The target is a bacterial protein containing a dinitrogenase iron-molybdenum cofactor biosynthesis domain.

Target sequence: MALTHWGFIYTAAGSAAGGEVNVVDTGRCRTVLVGVGRPEEGVEAARRLVEEGVQLIELCGGFGPVWAGRVIEAIGGAVPVGTVGYGPEAVDQVHAIFS

The binder is a nanobody, numbered sequentially along its chain, with binding loops CDR1, CDR2 and CDR3.

Starting sequence: QVQLVESGGGLVQAGGSLTLSCVASGRTSSISGYGWFRQAPGKEREFVAAIKWRGGKTNYADSVKGRFTISRDDAKNTVYLQMNSLKPEETAVYYCAAREFSLRPPSRDDYDYWGQGTQVTVSS

Here is the predicted structure of the unmutated complex.
Amino acid sequence: MALTHWGFIYTAAGSAAGGEVNVVDTGRCRTVLVGVGRPEEGVEAARRLVEEGVQLIELCGGFGPVWAGRVIEAIGGAVPVGTVGYGPEAVDQVHAIFS
Amino acid sequence: QVQLVESGGGLVQAGGSLTLSCVASGRTSSISGYGWFRQAPGKEREFVAAIKWRGGKTNYADSVKGRFTISRDDAKNTVYLQMNSLKPEETAVYYCAAREFSLRPPSRDDYDYWGQGTQVTVSS
């Protein structure tokens, strides 16, 4: 079994209403990139990705564990959901970027 | 910028079979599904069948279930409609359609790209 179809959901300021979608298909792997304005918009994006047949979903660091859990619940655990975290050495840098 | 070209239409006797093909070209990587529709003279276009890009989940109009089969060949970017046990009332122009992935909930009749159509004539 290989990864051939997956989704990545990220938050980005200025995302269009309803989100932004970019698909990259190498012929061996279809990657669906979904940009949303806020983490709560990622819940519906995840449902659409599951309907699309992705094997897993990854979430950018803007989601955090609470929203990752909500995404998992919304799709009933249909596929694995991963997220990004930063270690403590990055706390000041992350704070400066997002404050 | 997806182009769809149908082929395989023609004249067939009632009870016969026909296979339609639809070749997709252009920016097909974003397509989430394909469908077939048909329009008889003087009637509104109606849904026939749909297939999702991944997983191969299919959906059919009640009037064709059990007789028609939609399928795809990913390597050729081609979608097929196998039509068996054809009836004279299925005489129509058959259209291939494609839908891009969208964050909005999908609707059976909302497709982004359409072919020019291929004529199917079923004689009695």

The target site spans a valine-rich sheet, including Val21, Val23, Val32 and Val34, and a helical stretch from Glu44 to Glu52. All structures and binding effects here are computed, and none has been tested experimentally. Each variant carries mutations in the binder and is compared with the parent, the best design so far.

Problem: What happens when Arg54Phe in CDR2 is combined with Phe101Leu in CDR3?

Solution: Predicted affinity is lower, and the starting design remains the parent. There, Arg54 rests against target His5, while Phe101 nestles among target Val21, Val32, Arg48, Leu49 and Glu52. Leucine may fill that space less well, but the variant cannot be placed reliably, and either mutation could be responsible.

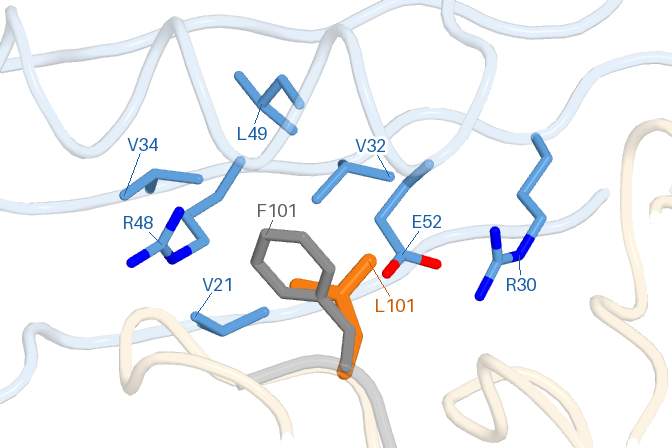
Phe101Leu near target Val21, Val32 and Leu49, with the old side chain gray, the new one orange and target residues blue. These views use one predicted model apiece and draw its polar contacts as dashes; only those that persist from model to model count as bonds in the text.

Problem: How does the binder respond to Ile31Val in CDR1, Gly55Ala in CDR2 and Leu103Ile in CDR3?

Solution: The predicted effect is positive, and this variant becomes the parent. Position 31 loses its backbone hydrogen bond to target Arg30, and Ala55 brushes target Glu51 through Gly53. Ile103 keeps target Ala45 but trades Gly19, Val21 and Val34 for Gly18. Elsewhere, binder Lys52 gains a salt bridge to target Glu51, and Ser29 meets target Asp25. Binder Trp53 leaves target Arg30 as Arg54 approaches it. No single mutation can be credited for this rearrangement.

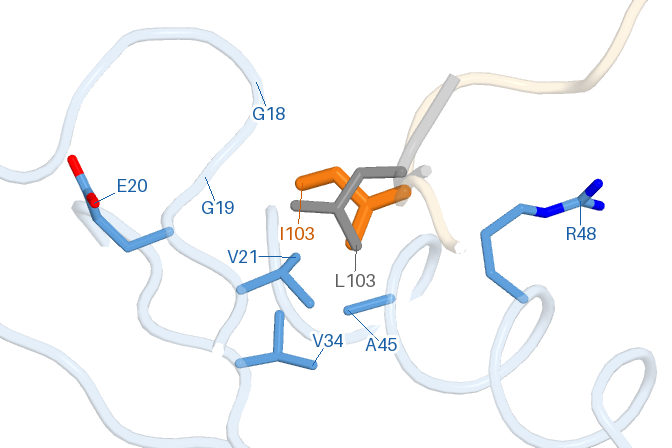
Leu103Ile beside target Gly18, Gly19, Val34 and Ala45.

Problem: What does Ser32Lys do in CDR1?

Solution: It is predicted to impair binding severely, so the parent stays. Ser32 hydrogen-bonds to target Glu52, and the lysine variant has no dependable modeled position. Although lysine complements glutamate in charge, it may be too long for a spot where a short hydroxyl side chain already reaches.

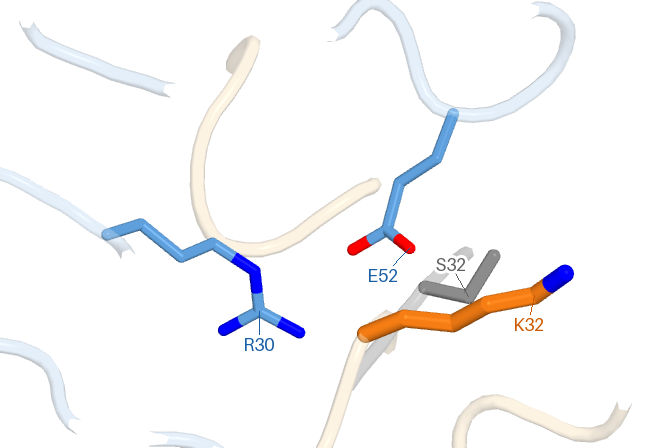
Ser32Lys with target Arg30 and Glu52.

Problem: How does Lys52Ile in CDR2 fare?

Solution: Predicted affinity is higher, and Ile52 is carried forward. Lysine forms a salt bridge with target Glu51, whereas isoleucine only grazes target Glu51 and Glu52. The contacts do not explain the gain, though an exposed salt bridge can be worth little because water competes for both charges.

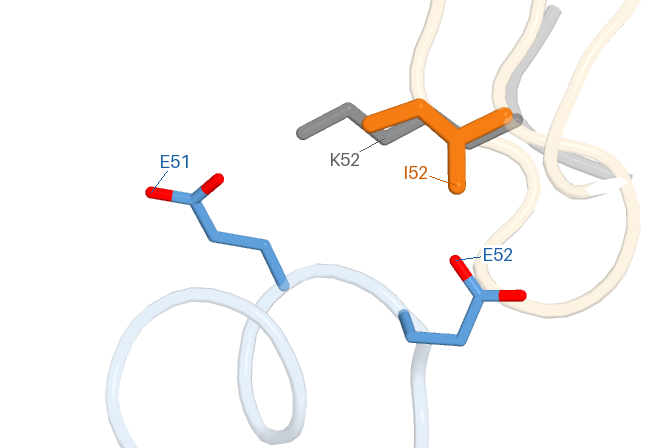
Lys52Ile next to target Glu51 and Glu52.

Problem: What follows from Ser32Pro, Arg54Ile and Ile103Tyr together?

Solution: By the model, this variant is far less likely to bind, and it is dropped. No trustworthy arrangement emerges. Proline lacks the hydroxyl for bonding to target Glu52, Ile54 replaces the arginine lying against target His5 and Arg30, and tyrosine may crowd target Gly18 and Ala45. Any of these could contribute.

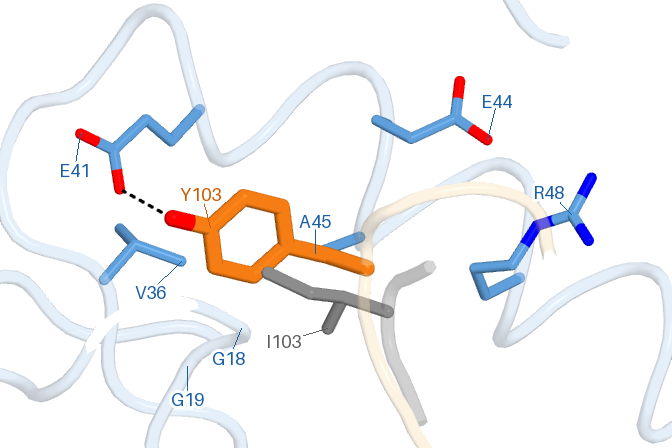
Ile103Tyr near target Gly18, Gly19, Ala45 and Arg48.

Problem: What is the effect of Ser30Leu in CDR1?

Solution: The mutation is predicted to improve binding and joins the parent. Serine only skims target Val23 and Arg30, while leucine settles against Val23. A longer nonpolar side chain plausibly covers this exposed valine better.

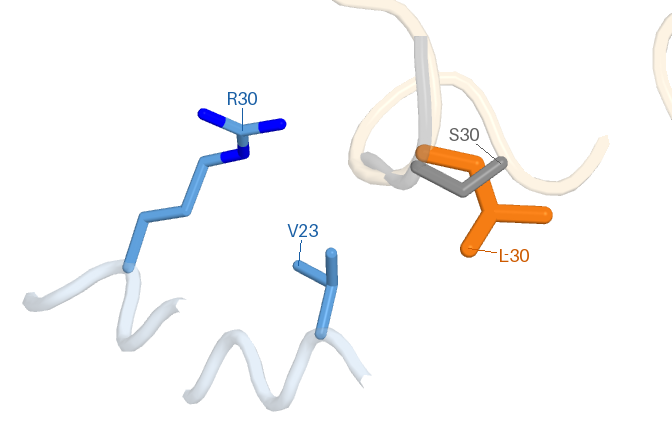
Ser30Leu with target Val23 and Arg30.

Problem: What does Ser29Phe do one position earlier?

Solution: Predicted affinity is essentially unchanged, and the parent keeps serine. Both residues touch target Asp25 and make a backbone hydrogen bond to target Arg30. Phenylalanine also reaches target Val23, but the added contact brings no evident benefit.

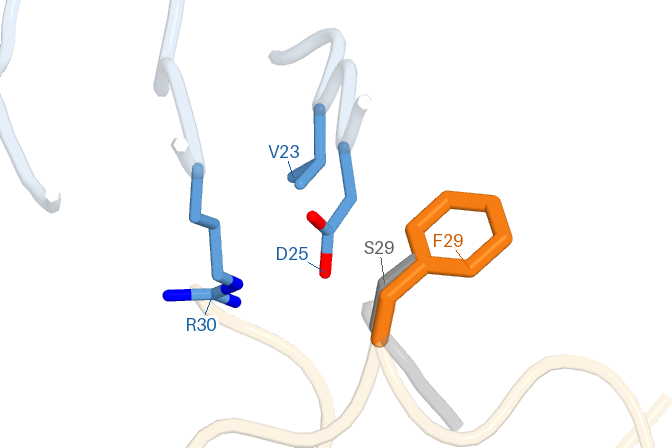
Ser29Phe beside target Val23, Asp25 and Arg30.

Problem: How does Ser32His compare with the parent?

Solution: The predicted effect is negative, so serine stays. Histidine preserves the hydrogen bond to target Glu52 and also leans on that residue. Binder Phe101 gains target Val34, and Ile103 gains target Gly19. These additions do not explain the decline, although the results for both histidine and lysine suggest limited room at position 32.

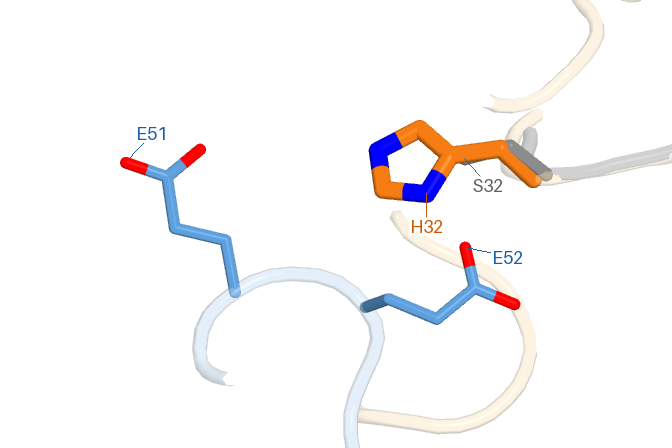
Ser32His with target Glu51 and Glu52.

Problem: What comes of Val31Tyr in CDR1?

Solution: Predicted affinity is lower, and valine is retained. Both side chains make only glancing contact with target Arg30 and Glu52, so the interface offers no explanation. The large ring might disturb the loop's own shape.

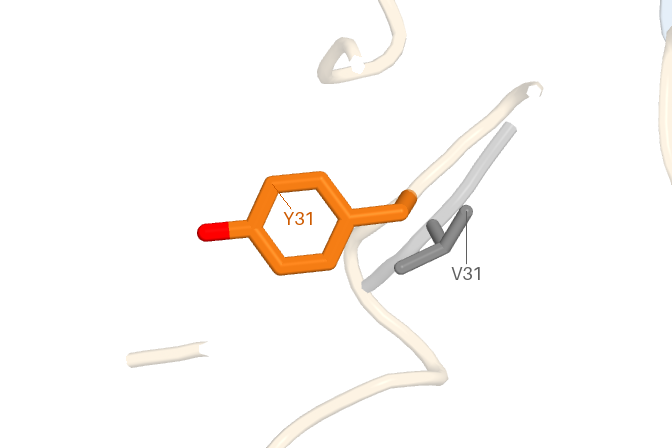
Val31Tyr, with no target residue close enough to be drawn.

Problem: How do Ser29Tyr, Arg54Asn and Ile103Leu act together?

Solution: The combination is predicted to impair binding and is set aside. Tyr29 adds target Val23, Leu103 adds target Gly19, Val21, Val34 and Arg48, and Ile52 settles against target Glu52. Asn54 keeps target His5 but loses Arg30. Neither broader contact nor removal of the like-charge pairing with target Arg30 yields a net gain, and the cause remains unresolved.

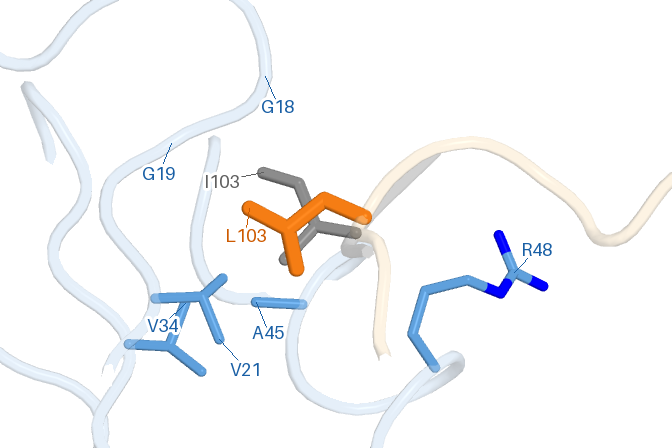
Ile103Leu among target Gly19, Val21, Val34, Ala45 and Arg48.

Problem: What happens with Arg54Thr and Phe101Arg?

Solution: Predicted affinity is much lower, and the parent stands. The model finds no convincing fit. Arginine at 101 would bring a charge among target Val21, Val32 and Leu49, which is probably costly. However, Thr54 also replaces the side chain touching target His5 and Arg30, so the effects cannot be separated.

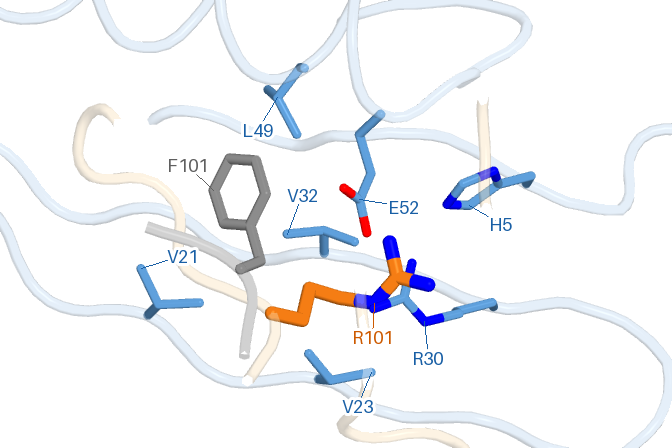
Phe101Arg near target Val21, Val32 and Leu49, with the variant laid onto the earlier design's pose.

Problem: What results from pairing Ser29Phe with Pro106Gly in CDR3?

Solution: By the model, this variant is more likely to bind, and both mutations enter the parent. Phe29 again adds target Val23. Pro106 only grazes target Arg48 and Glu51, and glycine makes no lasting contact. Nearby, however, binder Ser102 gains a backbone hydrogen bond to target Arg48, and Ile103 gains target Val34 and Arg48. Since Ser29Phe alone is neutral on the same parent, the gain points to Pro106Gly, alone or in concert with it. Glycine's flexibility may let CDR3 seat more closely.

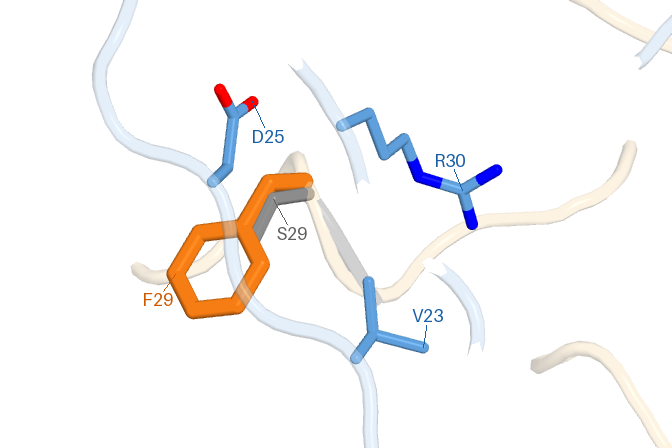
Ser29Phe against target Val23, Asp25 and Arg30.

Problem: What does Arg104Lys do in CDR3?

Solution: The predicted effect is about neutral, and arginine stays. Arginine skims target Gly18 and Arg48, while lysine rests on Gly18. The swap preserves positive charge at what appears to be the edge of the interface.

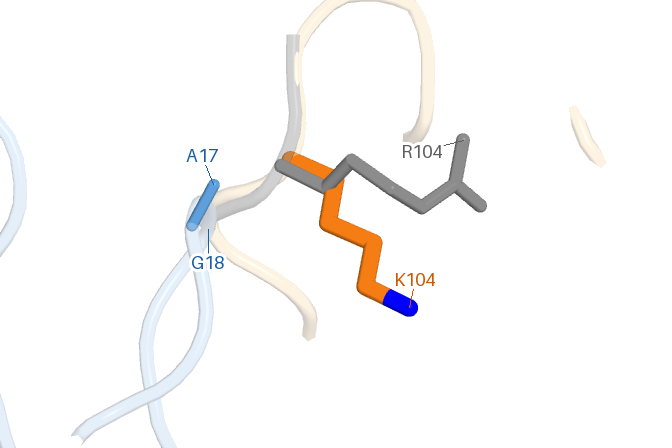
Arg104Lys beside target Ala17 and Gly18.

Problem: How does CDR3 respond to Ser102Trp with Ile103Asn?

Solution: Predicted affinity falls sharply, and neither mutation is kept. The variant's placement is too uncertain to read contacts from. Tryptophan's bulk could disrupt the backbone hydrogen bond from position 102 to target Arg48. Polar asparagine could also be a poor substitute for isoleucine against target Gly18, Gly19, Val34 and Ala45.

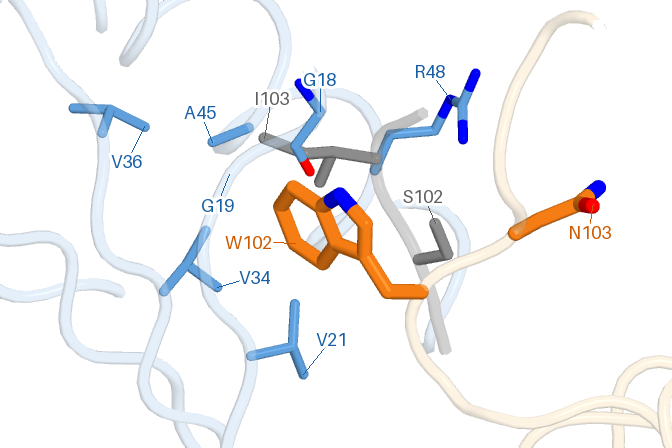
Ser102Trp and Ile103Asn near target Val34, Ala45 and Arg48, with the variant laid onto the earlier design's pose.

Problem: What is the result of Arg54Ile, Ile103Val and Arg104Ile?

Solution: The predicted effect is strongly negative, leaving the parent unchanged. No reliable complex is modeled. Ile54 may not reach target His5 and Arg30, valine offers less surface toward target Val34 and Ala45, and Ile104 removes a charge near target Gly18. Their separate costs are unknown.

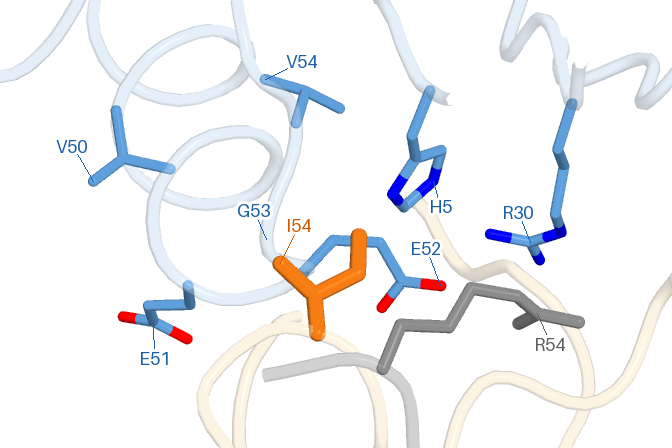
Arg54Ile near target His5 and Arg30, with the variant laid onto the earlier design's pose.

Problem: How do Ile103Leu, Arg104Asn and Arg108Lys fare together in CDR3?

Solution: They are predicted to impair binding greatly and are discarded. Leu103 adds target Val21, Asn104 only brushes target Gly18, and Pro105 meets target Arg48. Arg108 forms salt bridges with target Glu44 and Glu51 and lies against Arg48, but lysine holds none of these contacts. Binder Ser102 and Ser107 also lose their hydrogen bonds to target Arg48. Arginine's broad guanidinium group may support this network in a way lysine cannot, though Arg108Lys is not tested alone.

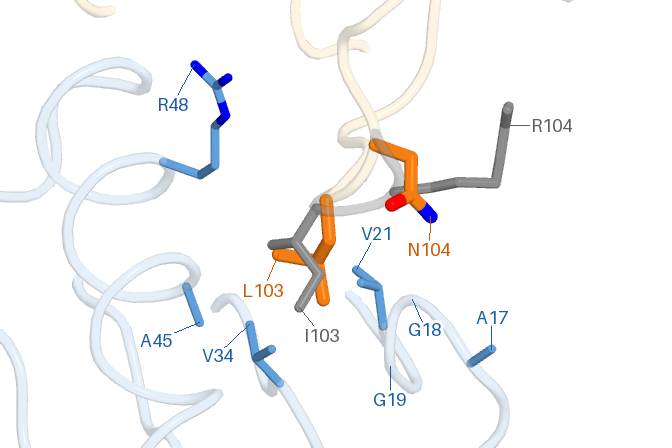
Ile103Leu and Arg104Asn with target Gly18, Val21, Val34 and Arg48.

Problem: What happens when Ser32Lys accompanies Arg54Leu?

Solution: The variant is much less likely to bind, by the model, and the parent remains. Its orientation on the target is unresolved. Both the serine bonded to target Glu52 and the arginine touching target His5 and Arg30 are gone. Ser32Lys alone has a similar predicted cost on an earlier parent, so this reveals little about leucine.

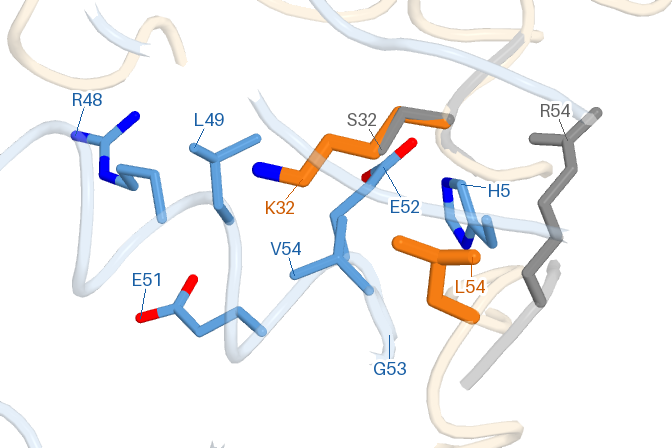
Ser32Lys and Arg54Leu near target His5 and Glu52, with the variant laid onto the earlier design's pose.

Problem: What do Leu30Asn, Ser32Thr and Ser107Thr do together?

Solution: Predicted affinity is far lower, so none is adopted. In this parent Leu30 only grazes target Val23 and Arg30, as does asparagine. Thr32 touches target Glu52 without the hydrogen bond, Thr107 loses the bond to target Arg48, and Phe101 leaves target Val32. Threonine retains a hydroxyl, but its extra methyl group may spoil the geometry at either position.

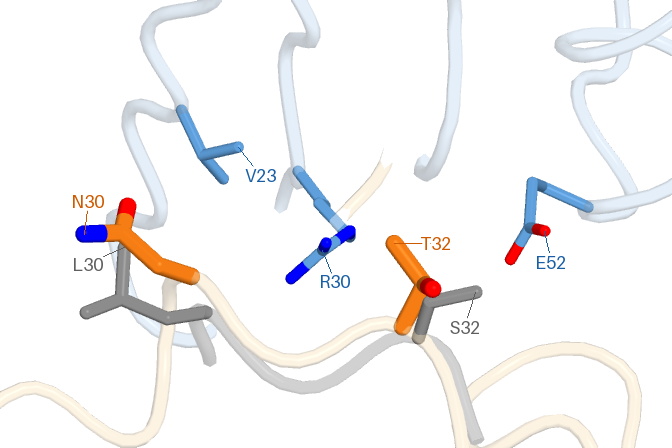
Leu30Asn and Ser32Thr with target Val23, Arg30 and Glu52.

Problem: What follows from Leu30Trp with Ser107Asp?

Solution: The pair has a large negative predicted effect, and the parent is retained. Trp30 lies against target Asn22 and Val23, and binder Arg104 gains target Gly18. Asp107 loses serine's hydrogen bond to target Arg48 and forms no steady contact, despite the complementary charge. Nearby target glutamates might repel it, though tryptophan's bulk could also be responsible.

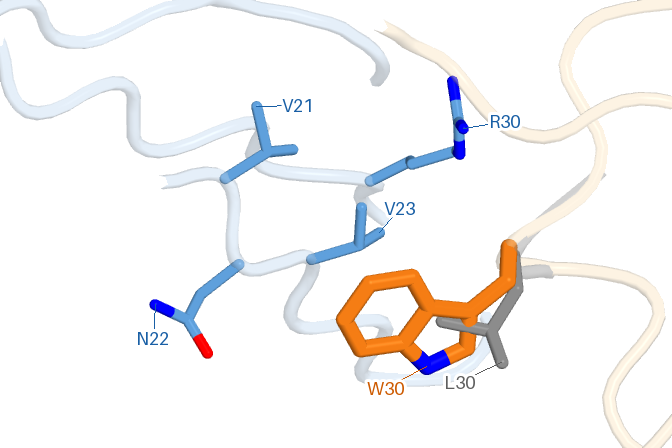
Leu30Trp beside target Val21, Asn22, Val23 and Arg30.

The best design overall carries Ser29Phe, Ser30Leu, Ile31Val, Lys52Ile, Gly55Ala, Leu103Ile and Pro106Gly. Its predicted affinity is far higher than that of the starting design, and its interface is modeled with confidence.

Final sequence: QVQLVESGGGLVQAGGSLTLSCVASGRTFLVSGYGWFRQAPGKEREFVAAIIWRAGKTNYADSVKGRFTISRDDAKNTVYLQMNSLKPEETAVYYCAAREFSIRPGSRDDYDYWGQGTQVTVSS

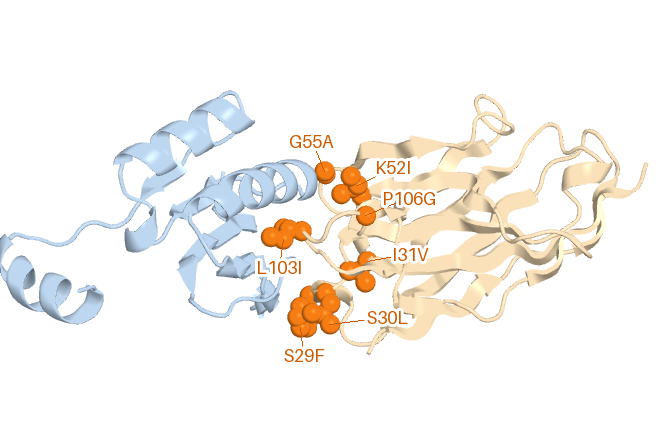
The whole final complex, with the target pale blue, the binder pale orange and side chains that differ from the start as orange spheres.

The predictions favor a nonpolar CDR3 center, with Phe101 against target Val21, Val32 and Leu49, and Ile103 against target Gly18, Gly19, Val34 and Ala45. Around it they favor precise polar contacts: small Ser32 bonded to target Glu52, Ser107 and the Ser102 backbone bonded to target Arg48, and Arg108 bridging target Glu44 and Glu51. Arg54 appears worth keeping against target His5 despite the like charge of target Arg30. Apart from Ser32, the evidence for these positions comes from combined mutations.

At the edges, the model prefers leucine at binder position 30, isoleucine over lysine at 52, and flexible glycine at 106 alongside Phe29, whose backbone bonds to target Arg30. It argues against larger side chains at 32 and tyrosine at 31, and more tentatively against charged or polar groups at 101 and 103. Extra contact or an apparent charge match is a poor reason to disturb the modeled bonds to target Arg48 and Glu52.